Nanobody contacts on the surface of a cupin domain

The surface covered by the binder lay mainly across the β-strands of a cupin domain-containing protein from Streptosporangiaceae. It combined aromatic and aliphatic side chains with histidines and acidic residues, and extended into neighbouring loops. The binder was a nanobody (VHH), and residues were numbered sequentially along each chain rather than by an antibody convention. All structures and outcomes were computed predictions, with nothing measured at the bench.

Target sequence: EVVTFRHPGGGSARLLVGTDAPAILELWDWRLGPGEHHDGDAHPAGTREMLTVLEGQLTLSVYGRSHVVGPGEAVVFSADRPHRYANEHDEPLRFVMVVTEPPAPPDVLAENPHMTDE

Starting nanobody: QVQLVESGGGSVQAGGSLRLSCAASGTTLSRYLVGWFRQAPGKEREGVAALIWYYGLTYYADSVKGRFTVSLDNAKNTVYLQMNSLKPEDTALYYCAAIRSHDLRGFSEGDFAYWGQGTQVTVSA

Modelled complex:
């Protein structure tokens, strides 16, 4: 089992597997107890997240809109903007999430991107 | 080619605070897990805290939970370890370490690819 990480606002996640391919693909196992949430900052441009709920009910908030996702249901969204996962129910929430980032240009991977003249 | 440089160590009395910095060059840390380790005299190097940059996800060893906080500064490509309510048992050489997040297999010394030189923290009773 890989390391379990926690967010200060509650909840935990484990990185189950990831790829070395030109595009980053990561598979995460998230758990939020009743009333817990995780606020996600905007990820790099083009980042998408895809999840399916295994247990409980997920409230996903993005662009000021909320969506409830239940067991066996799935959603994909653009994670390059602020977003929030929340458990607004009394039961434990568990969901599995894939994160994908588009490949960075070769210069970005070879050099620090914030050192460019932008 | 990742290079890590720690700073911010020093001496304080018990109950005091220090903030360590880990500045990175040669890459951005956005795809990295950054961990803080410490090694007390005669002991093995142990992981105390970690941050996955773009998720804001953290880990804390039980011995430091509630007292230590990791954070980041994108503009400076720097990770911080804020250490509060310091105890003599926190005396150690503190290292920052990094690995690409998808390469992580565990949270032990041998699981990290890049290391800083260390910064000494001494807490007197």

The first round applied R31→S + L33→V in CDR1 together with Y54→H in CDR2. The starting design had no reliable placement on the target, so the original contacts were unknown. The variant was about level by the score, and the start remained the current lead. The altered nanobody could not be placed either.

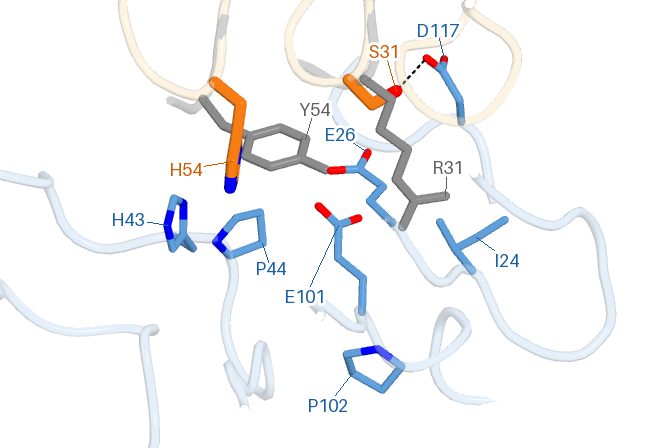
R31→S + Y54→H, with old side chains in gray, new ones in orange, and target residues, including H43, P44 and E101, in blue. Each close-up shows one of several predicted models, with close polar atoms joined by dashes; a bond that most other predictions lack is treated as absent in the text.

The second round tried L57→A, at a CDR2 leucine with no assignable partners. This was predicted to impair binding and was dropped. No dependable structure emerged, but the loss of nonpolar surface was a plausible cause.

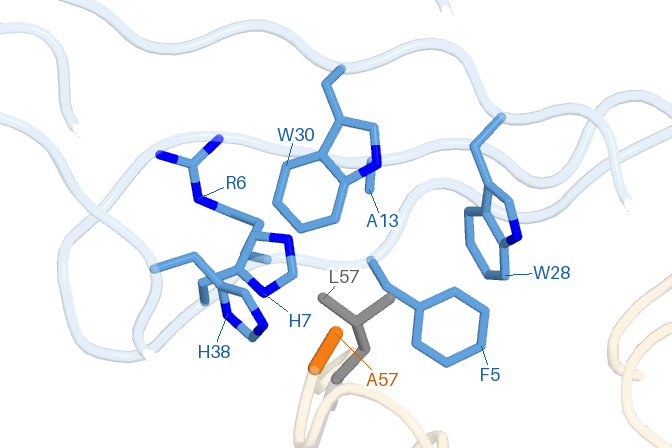
L57→A beside target F5, R6, H7 and W30.

The same leucine then underwent L57→H. The result was inferior by the score and was discarded. Its placement was uncertain, though a flat, polar ring may have been a poor substitute for a branched hydrocarbon.

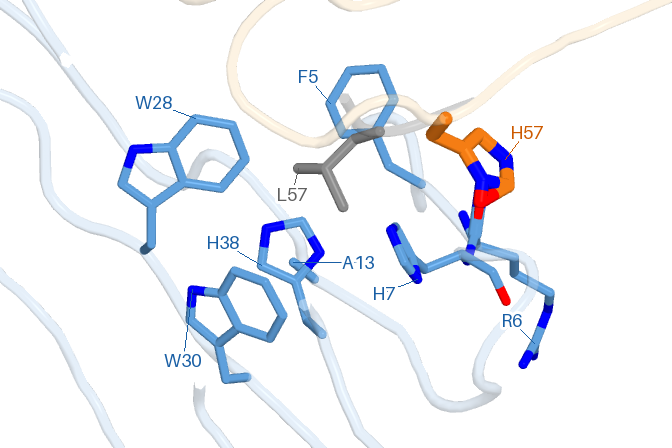
L57→H with target F5, H7, W28 and W30.

L57→Q followed, again on the starting design. Predicted to bind worse, it too was set aside. Contacts remained unresolved, but the three replacements together suggested that both the bulk and the hydrophobicity of leucine mattered.

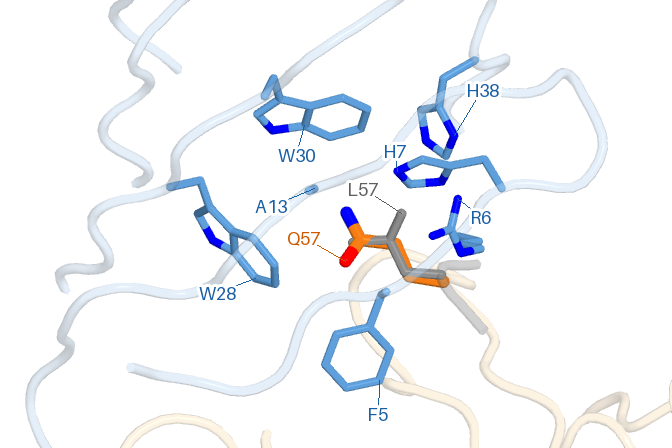
L57→Q near target F5, A13 and W30.

The fifth round made S101→T in CDR3, where the serine's partners were unknown. It was superior by the score and became the current lead. The nanobody now had a credible placement, with T101 against target W28. Threonine keeps the hydroxyl and adds a methyl group, which probably gave the indole ring a better packing partner.

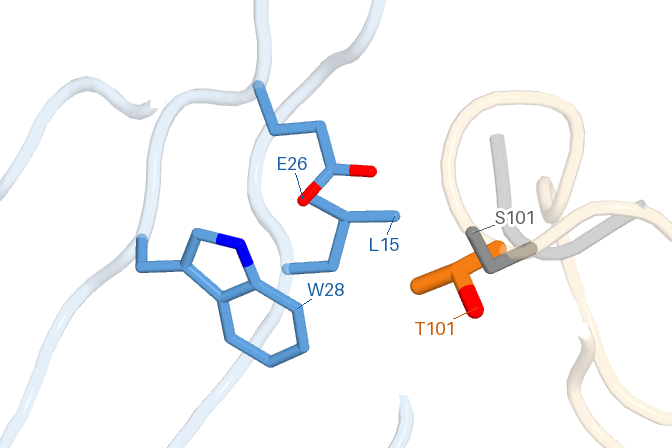
S101→T with target L15, E26 and W28.

Next came Y55→I + L57→F + L104→I. Binder Y55 had rested against target W28, W30, H38 and H43, binder L57 against target F5, R6, H7, A13, W28 and W30, and binder L104 against target F5. The combination was predicted to impair binding severely and was rejected. The defined placement disappeared. Removing a ring at 55 or crowding position 57 could have been responsible, but the effects were inseparable.

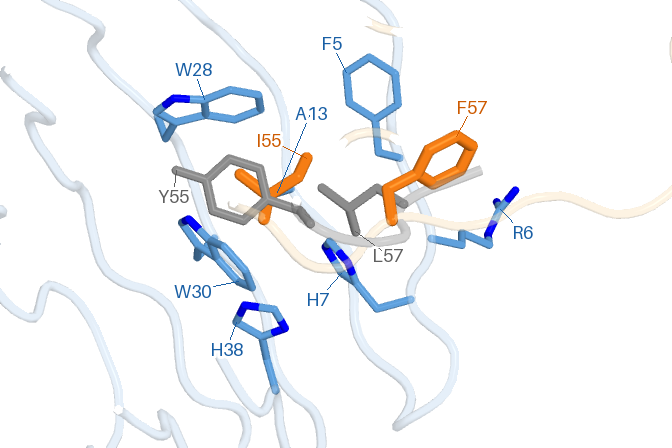
Y55→I + L57→F among target F5, W28, W30 and H38.

R105→Y replaced a CDR3 arginine that hydrogen-bonded to the backbone of target G18. The variant was far inferior by the score, so arginine stayed. No trustworthy complex remained, perhaps because the stiffer, neutral tyrosine could not reproduce that bond.

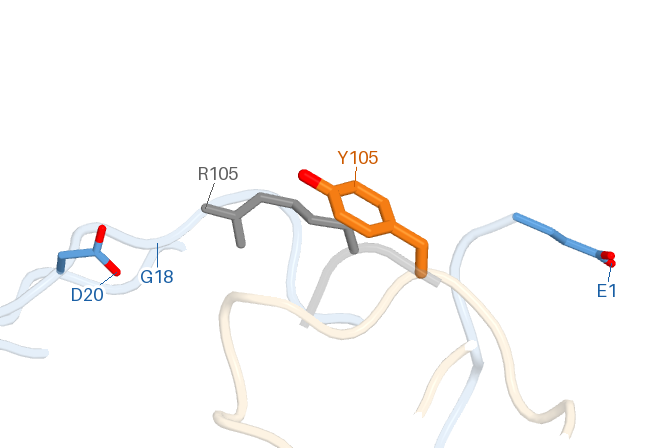
R105→Y with target E1, G18 and D20.

The eighth round combined R31→K + L33→I + Y59→D. Binder R31 had formed a salt bridge with target E101, while L33 touched target F5 and Y59 lay against target V3 and F5. The set was predicted to improve binding, and all three replacements entered the current lead. Binder K31 kept the bridge and reached target P44, I33 had no consistent partner, and D59 retained the tyrosine's neighbours. Elsewhere, binder Y54 gained packing with target G40 and D41 and a hydrogen bond to target H83, whereas Y55 lost target H43 and L57 lost target W28. The interface had apparently shifted, and no single replacement could be credited.

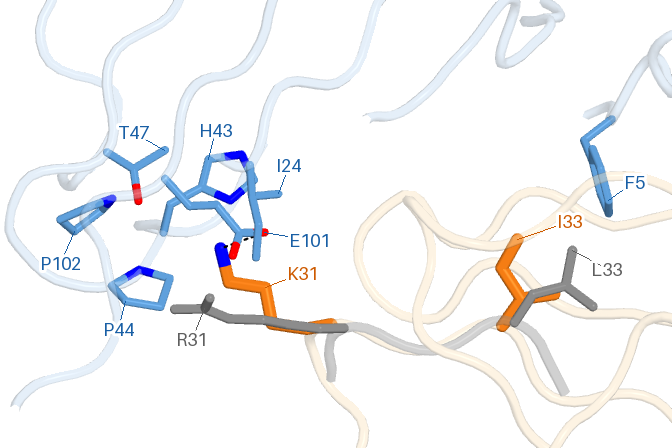
R31→K + L33→I with target F5, P44 and E101.

T58→L altered a CDR2 threonine that hydrogen-bonded to the backbone of target R6 through both its main chain and its side chain. The variant was predicted to bind better and was adopted. Leucine preserved the main-chain bond and added contact with target P8, although binder Y54 lost its bond to target H83. Nonpolar packing against proline probably outweighed the lost hydroxyl.

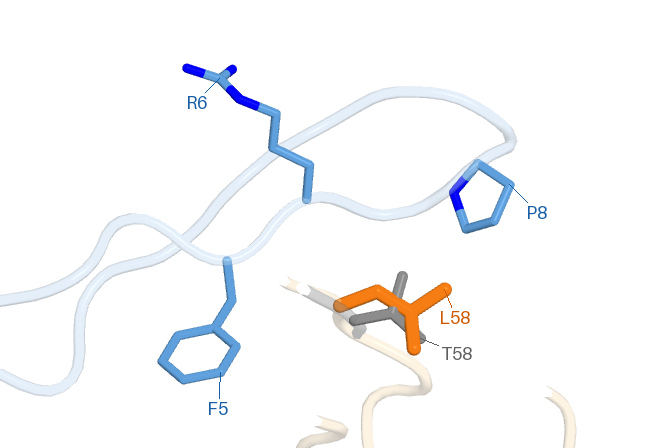
T58→L alongside target F5, R6 and P8.

The tenth round introduced L104→F in CDR3, where leucine by then only grazed target L15. A large improvement in binding was predicted, making this the current lead. Phenylalanine met target V3 and F5, while binder A50 lost contact with that F5. The larger ring likely filled hydrophobic space that leucine had left open.

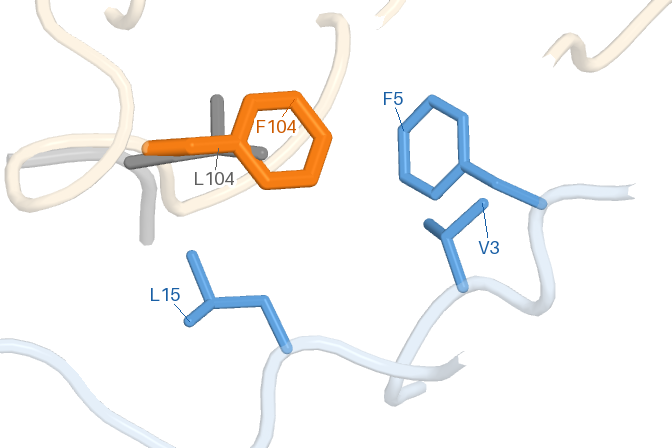
L104→F with target V3, F5 and L15.

Y54→F + L57→V + F104→L came next. Binder Y54 had touched target G40, D41 and H43, hydrogen-bonding to H43 and the D41 backbone. Binder L57 had contacted target F5, R6, H7 and W30, and F104 had covered target V3 and F5. Far inferior by the score, the variant was abandoned. It could no longer be placed reliably. Undoing the preceding gain probably contributed, while any cost of losing the hydroxyl at 54 or shortening residue 57 remained unresolved.

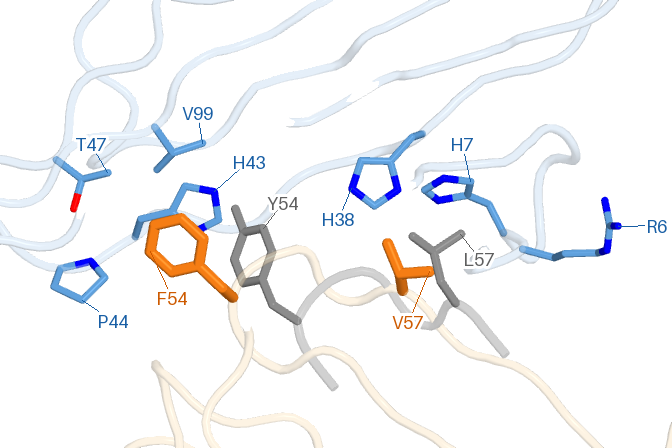
Y54→F + L57→V with target R6, H7, H38 and H43.

D59→Y restored the original CDR2 residue where aspartate lay against target V3 and F5. The reversion was predicted to improve binding and was kept. Tyrosine had the same partners, but its ring presumably suited these nonpolar residues better than a carboxylate, which is costly to remove from water. The eighth round may therefore have advanced despite its aspartate.

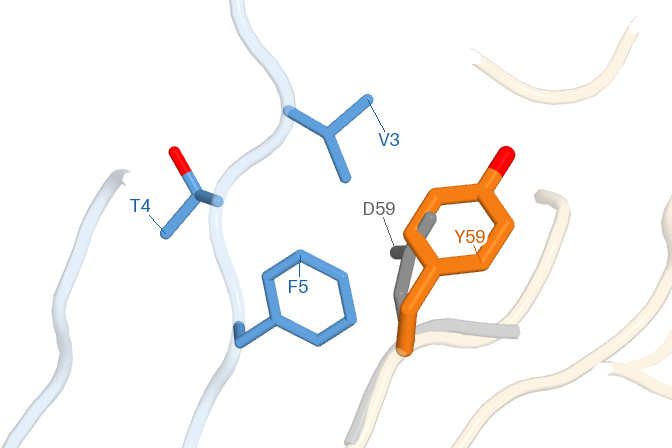
D59→Y beside target V3, T4 and F5.

Y59→R then put a positive charge where the ring met target V3 and F5. This proved inferior by the score, and tyrosine was retained. Arginine touched the same residues, suggesting that the patch preferred an aromatic group to a charge of either sign.

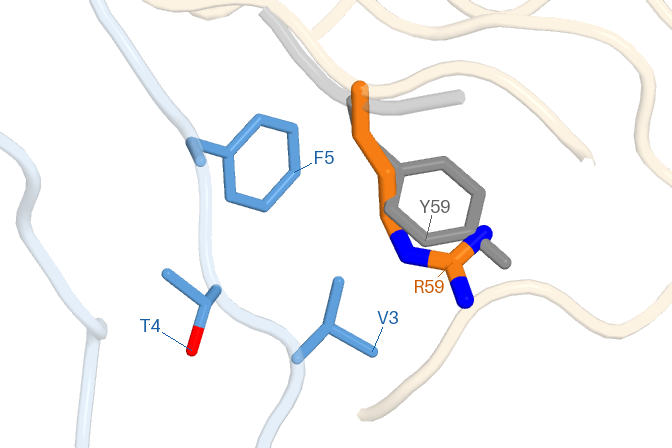
Y59→R beside target V3, T4 and F5.

The fourteenth round made H102→Y in CDR3. Histidine had hydrogen-bonded to the backbone of target T19 and leaned on target I24 and E26. The variant was predicted to bind worse and was not kept. Tyrosine touched target T19, D20, I24 and E26 but lacked the hydrogen bond, and binder K31 lost its packing against target E101. Broader contact apparently did not compensate for a well-placed polar bond.

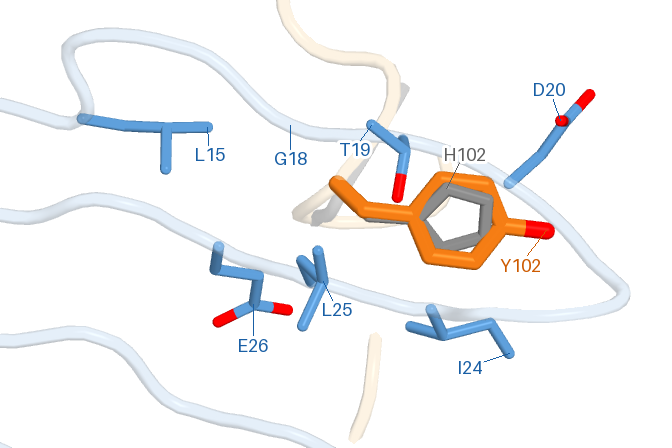
H102→Y with target T19, D20, I24 and E26.

Y59→W enlarged the ring lying against target V3 and F5. Predicted binding was essentially unchanged, and the current lead kept tyrosine. Tryptophan found no additional partners, consistent with one ring being sufficient there.

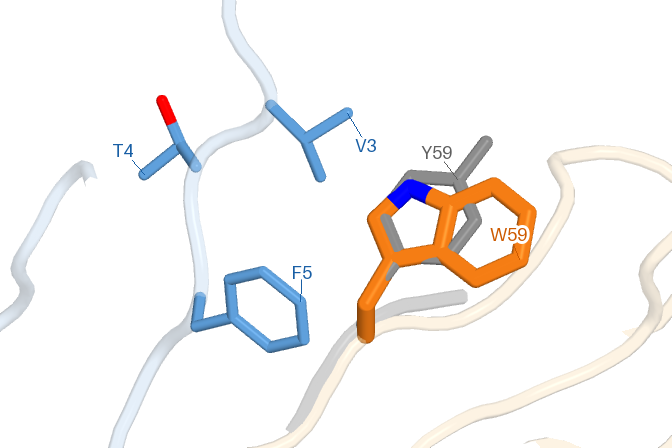
Y59→W beside target V3, T4 and F5.

The sixteenth round applied I33→L + I52→K + Y54→I. Binder I33 by then touched target F5, I52 rested on target F5 and W28, and Y54 packed and hydrogen-bonded with target D41 and H43. The combination was predicted to bind far worse and was rejected. Binder L33 still met target F5, but K52 kept only target W28, and I54 only packing with target H43. Binder Y55 gained contact with target H43 and a hydrogen bond to target E49, L57 reached target A13, and H102 lost target E26. A charge beside aromatic residues and the missing tyrosine bonds were both plausible causes, neither tested alone.

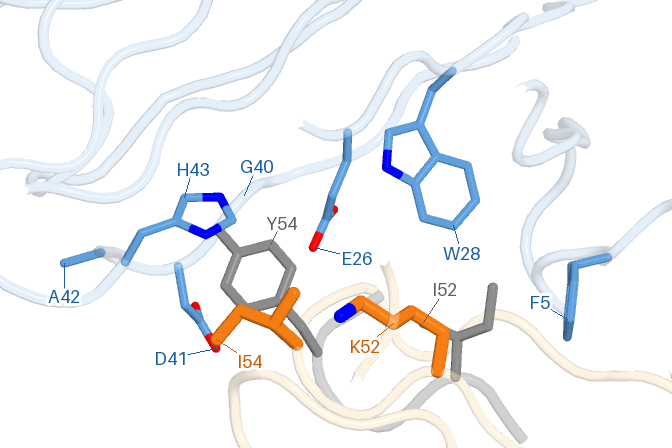
I52→K + Y54→I with target F5, W28, D41 and H43.

The best design overall was the one from the twelfth round, carrying R31→K + L33→I + T58→L + S101→T + L104→F. It was far superior to the start by the score, and its interface was modelled with confidence.

Final nanobody: QVQLVESGGGSVQAGGSLRLSCAASGTTLSKYIVGWFRQAPGKEREGVAALIWYYGLLYYADSVKGRFTVSLDNAKNTVYLQMNSLKPEDTALYYCAAIRTHDFRGFSEGDFAYWGQGTQVTVSA

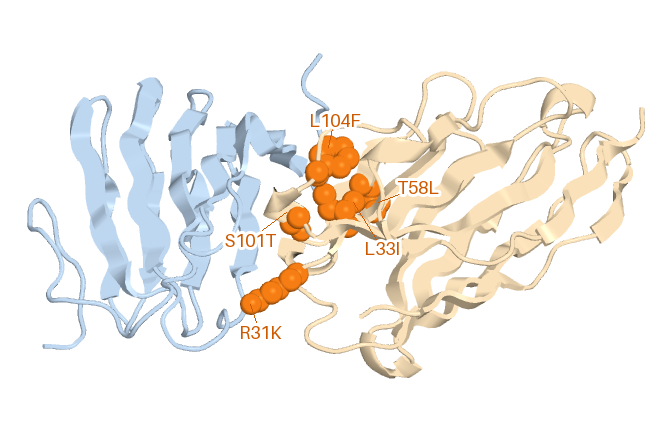
The whole final complex, with the target in pale blue, the binder in pale orange, and side chains differing from the start as orange spheres.

Taken together, the predictions favored hydrophobic cover for target V3, F5, W28 and W30. The clearest preferences in the binder were phenylalanine at 104, which also reached target L15 in the final model, an aromatic ring at 59, threonine at 101, and leucine at 57 and 58, the latter pairing with the backbone of target R6. Binder I33, I52, Y55 and F107 completed this cover but were not tested individually. Around it, binder Y54 hydrogen-bonded to target D41 and H43, H102 bonded to the backbone of target T19, and K31 and R100 formed salt bridges with target E101.

The predictions disfavored small or polar residues at binder position 57, charge at 59, and tyrosine at 102 or 105, although R105 showed no contact in the final model to explain its importance. Evidence against a charge at 52 or the loss of tyrosine at 54 or 55 came only from combined replacements. Binder D103 remained close to the like charge of target D20, an untested possible weakness. The favored pattern was a well-filled, uncharged centre, with hydrogen bonds and complementary charges at its rim.